# Nanobody changes against a bacterial metallopeptidase family protein

The target is a metallopeptidase family protein from bacteria, possibly one domain of it.

Target sequence: METIEFEKLAARAMRRLPRWFRERLDNVVVTVRPAPTRAQAARFGRGLLGLYEGVPLLDRGAFYSGAMPDKITLFKSNIEAGCADAGEVEAKVRHTLMHEIAHHFGMSDEELLEKGLY

Starting nanobody, numbered sequentially along the chain: EVQLLESGGGLVQPGGSLRLSCAASGFNIEISFMSWVRQAPGKGPEWVSGITWGAGRTYYADSVKGRFTISRDNSKNTLYLQMNSLRAEDTAVYYCARIDIEGGEIVIEYRGQGTLVTVSS

Predicted starting complex, target first:
């Protein structure tokens, strides 16, 4: 699908996240890219669906008076792969966001499965 | 095709107020880190304010905190900057921008043509 349509689905997926996840997105920028960079693919795999990136406040320097937001990147082509329709794309976006947030804040894949958050 | 169209600039006296608007098309501002960046004559660009997803956490440069308020209307895909208590040093071309963050650095992905704000007696 077109990138703007994918972004609309991503916005919808974000609005429909459980409260625990939505609260952790208030300081996060979501970015859509076609595919991982070569460096990202080498480190995390070519099939990477999403990536959470944060910069500690100490690395931002004192002249940045507030923390810059963290970033989640969604890799559009990898997310769309194997999806039959827009509904499946939206569901995969939601699961990718939940996975990235959960791992950043210390929830394991096993914990996600036990809680039914897949 | 991405477009950002700023409006609302003009001439205003010190202590006055202006509200800038930015109509966005070709992308969804709801999930984007949208910002205002300004460029005074003979100076480099200065990041002014930013807003994140949803209800949006807002960010301000120290030079404008307490005077400027960033907001958006996701249903209109439009970004705003309310500027109060304007000073001569606020004189600049103001750009609406979609921002990426790479290694803690601001990268401007898209910006508009800008709208001129002149604060003068």
């Amino acid at each position: 699908m077109e990138t703007i349509e994918f972004e609309k689905l991503a916005a919808r997926a974000m609005r429909r996240l459980p409260r625990w996840f939505r609260e952790r997105l208030d300081n996060v920028v979501v970015t859509v890219r076609p595919a991982p960079t070569r460096a990202q693919a080498a480190r995390f795999g070519r099939g990477l669906l999403g990536l959470y990136e944060g910069v500690p406040l100490l690395d931002r320097g004192a002249f940045y008076s507030g923390a810059m937001p963290d970033k989640i990147t969604l890799f559009k082509s990898n997310i769309e792969a194997g999806c039959a329709d827009a509904g499946e794309v939206e569901a995969k976006v939601r699961h990718t966001l939940m996975h990235e947030i959960a791992h950043h804040f210390g929830m394991s894949d096993e914990e996600l499965l036990e809680k039914g958050l897949y | 095709e991405v477009q950002l169209l700023e409006s609302g600039g003009g001439l205003v006296q010190p202590g006055g107020s202006l509200r800038l608007s930015c109509a966005a098309s070709g992308f969804n501002i709801e999930i984007s880190f949208m910002s205002w960046v300004r460029q005074a004559p003979g100076k480099g660009p200065e990041w002014v304010s930013g807003i994140t997803w949803g209800a949006g956490r807002t960010y301000y440069a120290d030079s404008v905190k307490g005077r400027f308020t960033i907001s958006r209307d996701n249903s209109k895909n439009t970004l705003y900057l309310q500027m109060n208590s304007l000073r001569a040093e606020d004189t600049a071309v103001y750009y609406c921008a979609r921002i990426d963050i790479e290694g803690g650095e601001i990268v401007i992905e898209y910006r508009g043509q800008g709208t001129l704000v002149t604060v003068s007696s």

Every structure and binding verdict here is predicted from a modeled interface rather than measured.

## 1. R98->D

Problem: Compared with the template (the best design so far, here the starting nanobody), does R98->D improve predicted binding?

Solution: No, predicted binding declines. In CDR3, R98 forms a salt bridge with target E7 while lying near the positive target R33. With aspartate, the complex cannot be placed reliably. An acid might suit target R33, but it plausibly repels target E7.

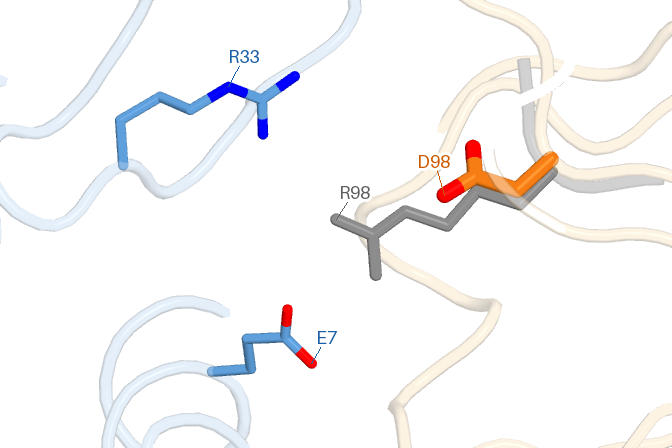
R98->D laid onto the template's pose, with the old side chain gray, the new one orange, and target E7 and R33 blue. Throughout, dashed lines are the polar contacts of just the one model drawn; the description keeps to bonds found in a majority of the models.

## 2. I101->F and G104->D

Problem: Is the mutant with I101->F and G104->D predicted to bind less well than the template?

Solution: No, about as well, so the template stays. In CDR3, phenylalanine trades isoleucine's contacts with target M68 and P69 for target V55, L58 and F63, keeping the backbone hydrogen bond to target K71. Binder position 104 remains peripheral. One hydrophobic patch may simply substitute for another.

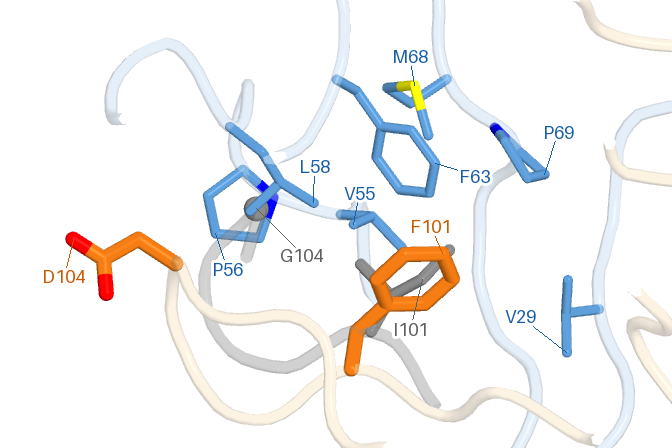
I101->F and G104->D, with target V55, L58, F63, M68 and P69.

## 3. I31->V and W53->M

Problem: Good or bad for predicted binding: I31->V with W53->M?

Solution: Very bad. In the template, CDR1's I31 rests against target E7, A11 and M14, while CDR2's W53 covers target M14, R15, R22 and L25. The mutant has no dependable placement. Shrinking both side chains probably leaves this largely helical surface poorly covered, though neither change can be blamed alone.

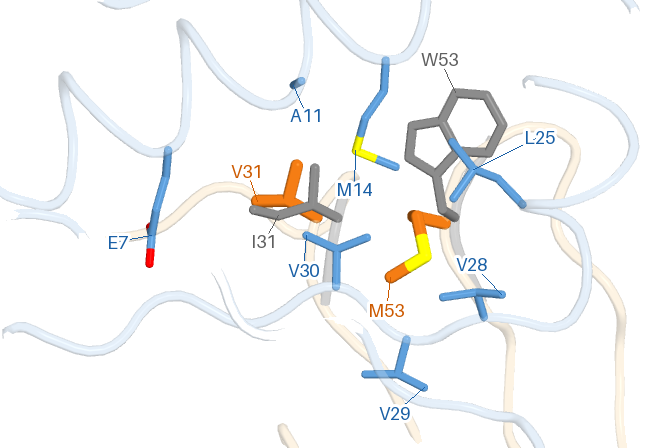
I31->V and W53->M, with target E7, A11, M14 and L25.

## 4. D100->Y and I106->A

Problem: Is the modeled interaction likely to be reinforced by D100->Y and I106->A?

Solution: No, it is likely undermined. In the template's CDR3, D100 makes salt bridges with target R33 and K71, and I106 meets target M68. The mutant's binding geometry is uncertain. Tyrosine lacks the negative charge and alanine lacks the hydrophobic reach, so either loss could matter.

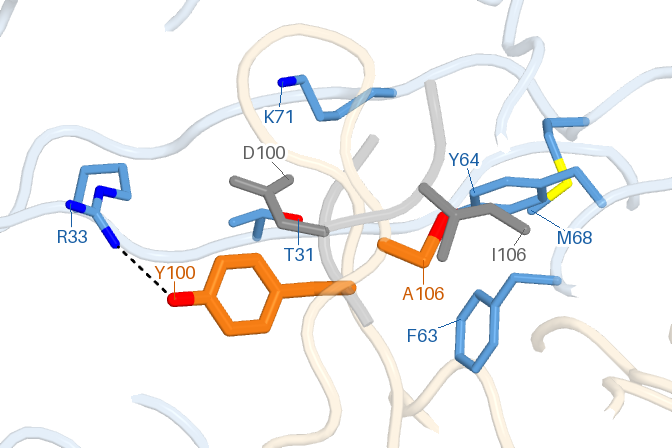
D100->Y and I106->A, with target R33, F63, M68 and K71.

## 5. I31->V and R98->P

Problem: Would I31->V with R98->P help or hurt the predicted interaction?

Solution: Hurt, and greatly. The template's I31 contacts target E7, A11 and M14, and its R98 pairs with target E7. No trustworthy arrangement emerges for the mutant. Valine shortens the CDR1 contact, while proline removes a charge and may distort the base of CDR3; their effects cannot be separated.

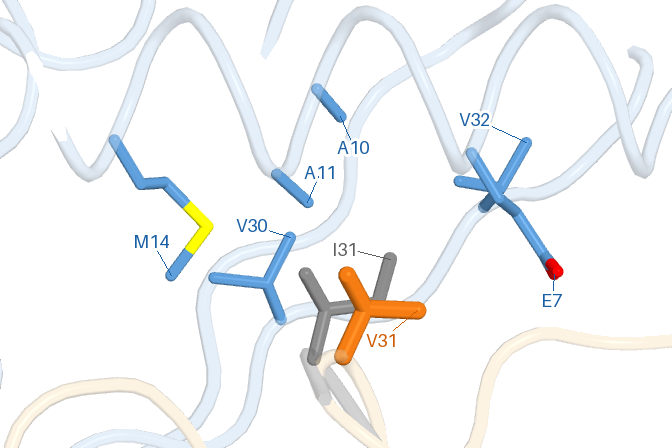
I31->V laid onto the template's pose, with target E7, A11 and M14.

## 6. I106->Y

Problem: Is the I106->Y mutant expected to bind more weakly than the template, or more strongly?

Solution: Probably neither; they are roughly equal. Tyrosine keeps this CDR3 position's contact with target M68 and adds target F63 and P69. Binder I99 also reaches target F63, but binder I101 leaves target M68 and P69 to lean on target K71. The gains and losses seem to cancel.

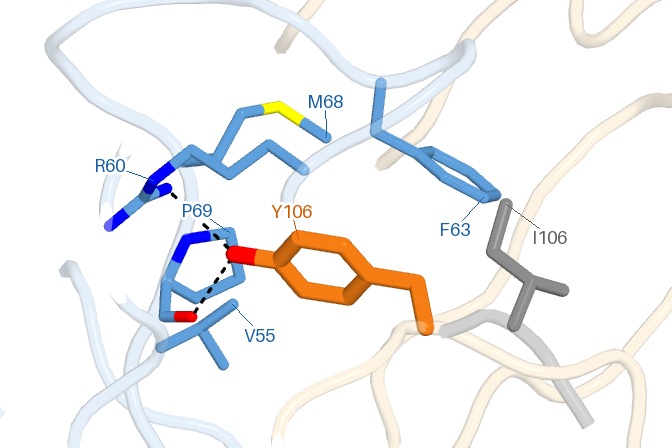
I106->Y, with target F63, M68 and P69.

## 7. N28->T

Problem: Does the N28->T version have better predicted binding than the template?

Solution: Yes, predicted binding improves, and this mutant becomes the template. Both residues sit against target E7 from CDR1 and hydrogen-bond to it through their backbone. Farther away, binder E102 gains a salt bridge with target R33. The unchanged local contacts do not explain the gain, although branched threonine might steady the loop.

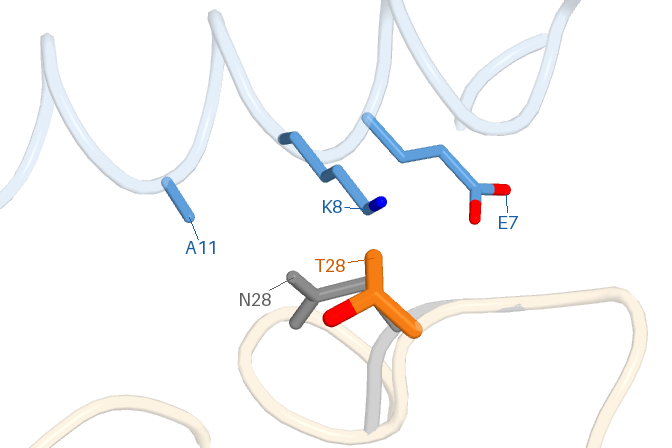
N28->T, with target E7, K8 and A11.

## 8. R57->K and R98->K

Problem: Do R57->K and R98->K leave the nanobody binding less well in the model?

Solution: No, about as well, and neither is kept. CDR2's R57 lies against target D26 and N27, whereas lysine only grazes D26. Binder K98 loses the salt bridge to target E7 and sits near the like-charged target R33. Binder E102 also loses its bridge to target R33. A new backbone hydrogen bond between binder I31 and target V30 may compensate.

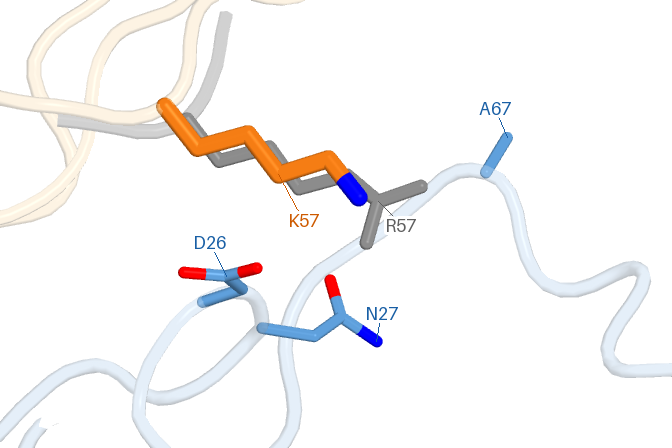
R57->K, with target D26, N27 and A67.

## 9. I101->R

Problem: Is I101->R good or bad for predicted binding?

Solution: Neither, so the template stands. Arginine preserves the contact with target V55 and the backbone hydrogen bond to target K71, and adds target P56. Framework V37 and P45 reach target F63, and binder I31 gains a backbone bond to target V30, without net benefit. Position 101 may be tolerant because its hydrogen bond needs no particular side chain.

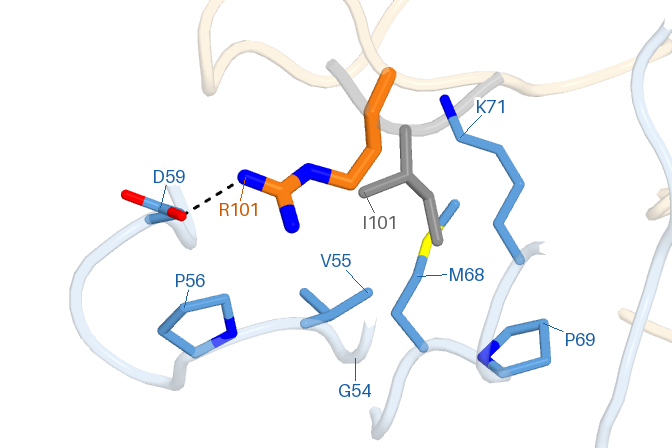
I101->R, with target V55, P56 and K71.

## 10. E30->I

Problem: Is E30->I likely to reinforce the computed interaction?

Solution: No, it likely undermines it. Isoleucine retains this CDR1 position's contact with target A11 but cannot form glutamate's salt bridge to target R15. Binder I31 also loses target M14, although binder W53 gains target R22. The missing charge pair is the simplest explanation.

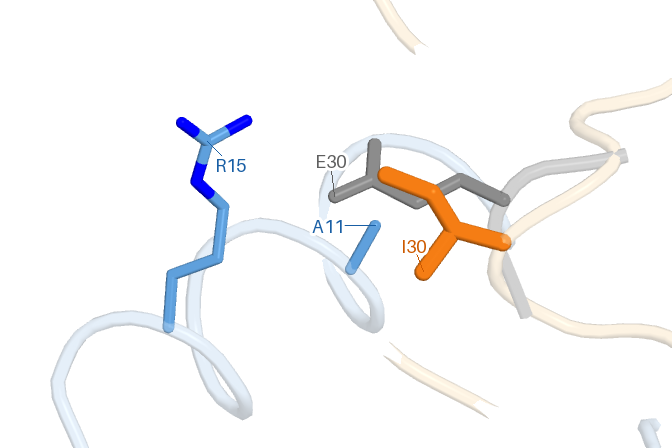
E30->I, with target A11 and R15.

## 11. Y59->I

Problem: Would Y59->I help or hurt the modeled interaction?

Solution: Neither, really, and tyrosine stays. In CDR2, Y59 hydrogen-bonds to target N27 and lies against target M68 and P69. Isoleucine gives these up and meets target Y64 instead. A hydrophobic contact elsewhere on the same target loop may cover the loss.

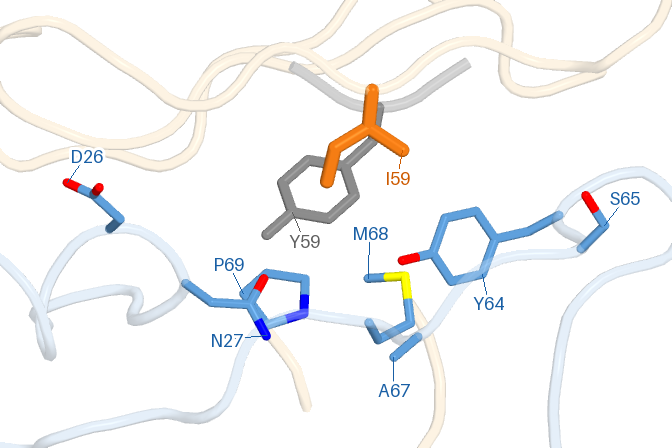
Y59->I, with target N27, Y64, M68 and P69.

## 12. G54->F

Problem: Would predicted binding be weaker or stronger with G54->F?

Solution: Stronger, most likely, and the change joins the template. Glycine makes no lasting contact from this CDR2 position, whereas phenylalanine settles against target M14, R15 and L25, taking them over from binder W53. Binder W47, T52 and A55 gain contacts with target M68, V29 and D26, respectively. The ring probably suits the methionine, leucine and arginine's aliphatic stem while letting neighboring residues seat better.

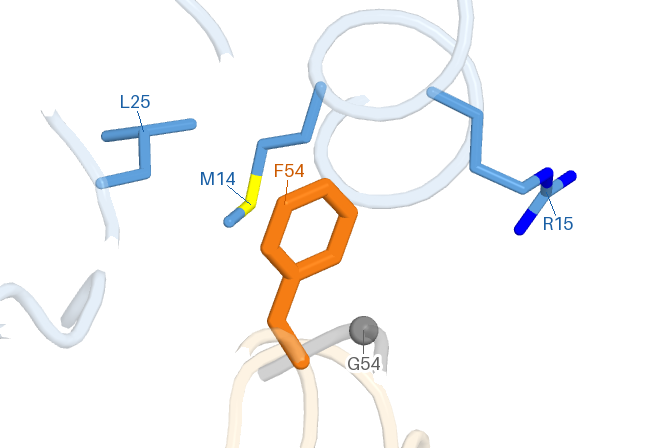
G54->F, with target M14, R15 and L25.

## 13. T52->I and A55->S

Problem: Compared with the template, do T52->I and A55->S improve predicted binding?

Solution: Yes, it improves, and both CDR2 changes are carried forward. Binder T52 hydrogen-bonds to the backbone of target D26 and touches target V29 and P69; isoleucine instead contacts target N27, V28 and P69. Serine keeps alanine's contact with target D26 and adds a hydrogen bond to its backbone. The pair appears to relocate that bond while adding hydrophobic bulk, but neither change is tested alone.

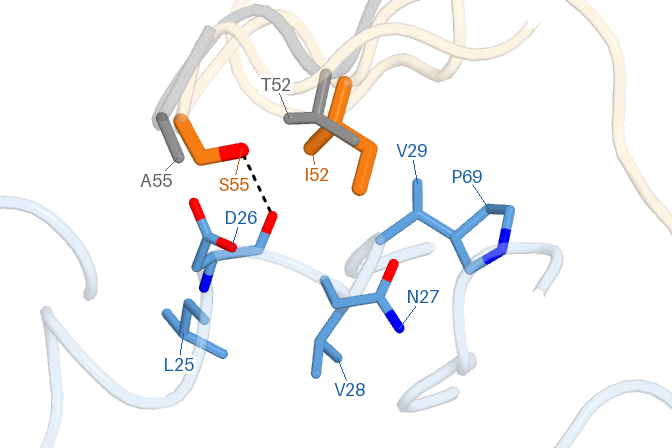
T52->I and A55->S, with target D26, N27, V28, V29 and P69.

## 14. S55->T and E105->G

Problem: Is the mutant with S55->T and E105->G expected to bind less well than the template?

Solution: No, about as well, and the template is retained. Threonine preserves serine's contact and hydrogen bond with target D26, presumably because both carry a hydroxyl. CDR3's E105 has only a faint contact with target R60 to lose. Elsewhere, binder T28 bonds to target I4's backbone and binder I52 reaches target V29, while binder I101 leaves target V55.

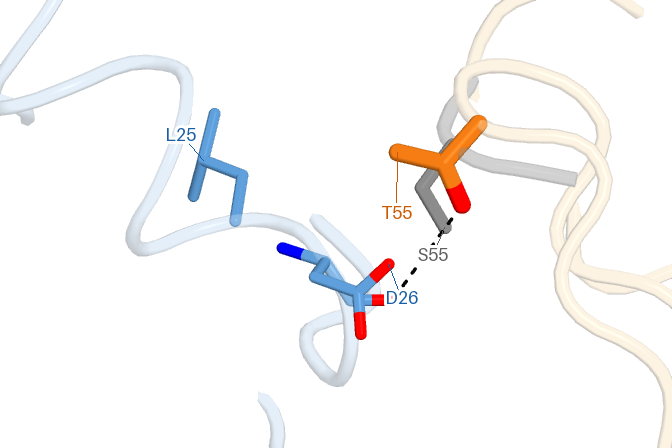
S55->T, with target L25 and D26.

## 15. E105->G

Problem: Good or bad for computed binding: E105->G alone?

Solution: Neither good nor bad, so it is not adopted. Glutamate merely brushes target R60, and glycine is similarly marginal beside target L58. This CDR3 side chain appears to contribute little.

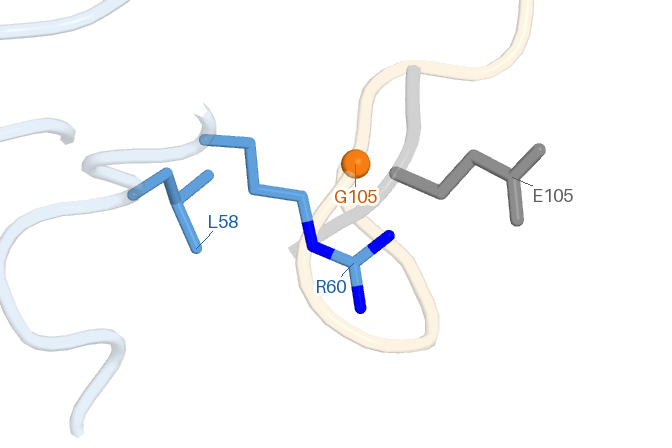
E105->G, with target L58 and R60.

## 16. T28->L and E102->S

Problem: Are T28->L and E102->S likely to reinforce the predicted interaction?

Solution: No, they likely undermine it severely. Leucine contacts target K8 in place of threonine's partner, target E7, and serine loses glutamate's slight contact with target R33 and K71. Binder I31 and I52 lose target A11 and V28, respectively, though binder W53 and F54 gain target M14 and R22. Leucine may displace CDR1, or removing an acid near positive residues may be costly; the pair leaves this unresolved.

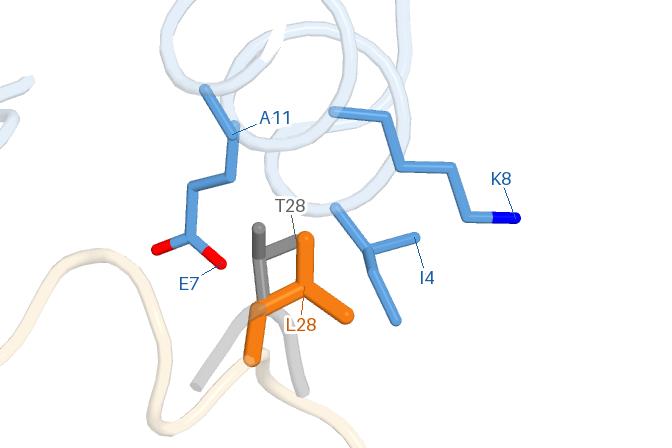
T28->L, with target I4, E7, K8 and A11.

## 17. F54->G

Problem: Would F54->G help or hurt predicted binding?

Solution: Hurt, by a wide margin. Glycine abandons target M14, R15 and L25, and binder W53 does not reclaim them. Binder F33 and W47 both lose target M68. In CDR1, I31 shifts from target A11 to target A10 and V30, and T28 regains a backbone bond to target E7. This single reversal supports the ring's role as an anchor.

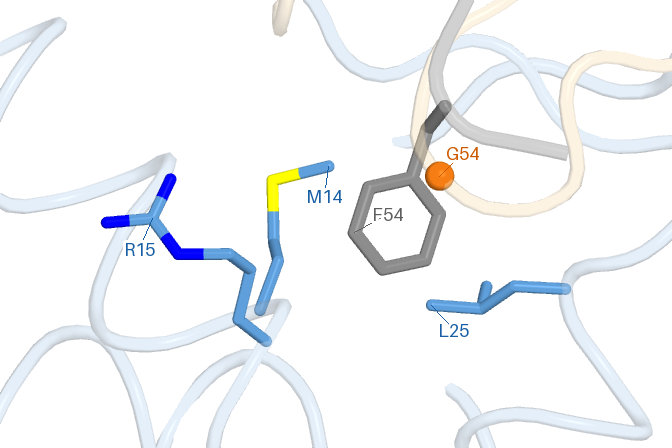
F54->G, with target M14, R15 and L25.

## 18. G103->R

Problem: Is the G103->R mutant predicted to bind more weakly or more strongly than the template?

Solution: Probably neither; they are about level, and glycine stays. From CDR3, glycine only skims target L58, and arginine finds no consistent partner. Its long, charged side chain probably faces solvent.

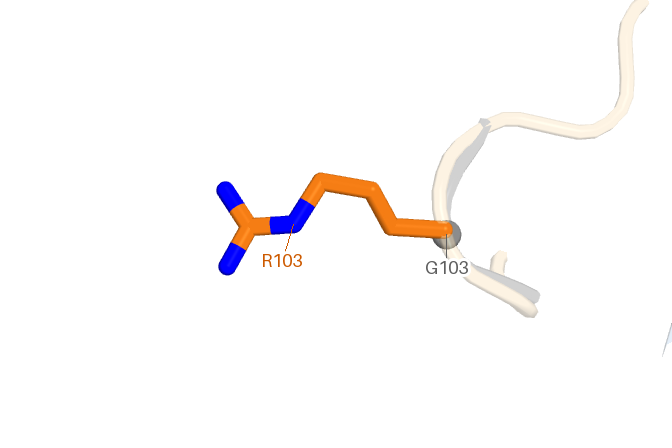
G103->R, with no target residue close enough to draw.

## The final design and what the target favors

The best design is mutant 13, carrying N28->T, T52->I, G54->F and A55->S. It is predicted to bind far better than the starting nanobody, and its interface is modeled with confidence.

Final sequence: EVQLLESGGGLVQPGGSLRLSCAASGFTIEISFMSWVRQAPGKGPEWVSGIIWFSGRTYYADSVKGRFTISRDNSKNTLYLQMNSLRAEDTAVYYCARIDIEGGEIVIEYRGQGTLVTVSS

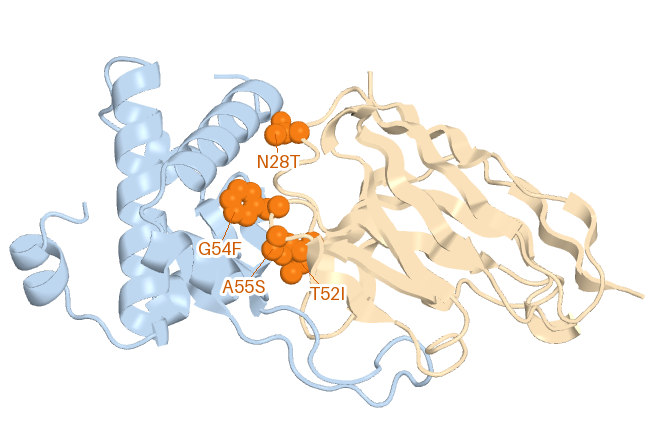
The final complex, with the target pale blue, the binder pale orange and side chains that differ from the start as orange spheres.

In CDR2, the predictions favor an aromatic F54 against target M14, R15 and L25. They also favor hydrophobic I52, against target N27, V28 and P69, combined with serine or threonine at 55 to bond with target D26's backbone. Binder R57 and Y59 engage target D26 and N27, while F33, W47 and Y59 gather around target M68.

In CDR1, they favor threonine at 28 beside target E7 and an acid at 30 facing target R15. Isoleucine is the safer choice at 31, although valine appears only alongside other changes. In CDR3, they favor a positive residue at 98 and, on evidence from a paired change, an acid at 100 facing target K71. Position 101 supplies a backbone hydrogen bond to the same lysine and accepts varied side chains, while the peripheral positions 103 to 105 show little effect.

The predictions argue against removing the ring at 54, removing the acid at 30 or placing an acid at 98. They also disfavor the combinations containing leucine at 28, proline at 98 or tyrosine at 100, and shrinking 31 and 53 together.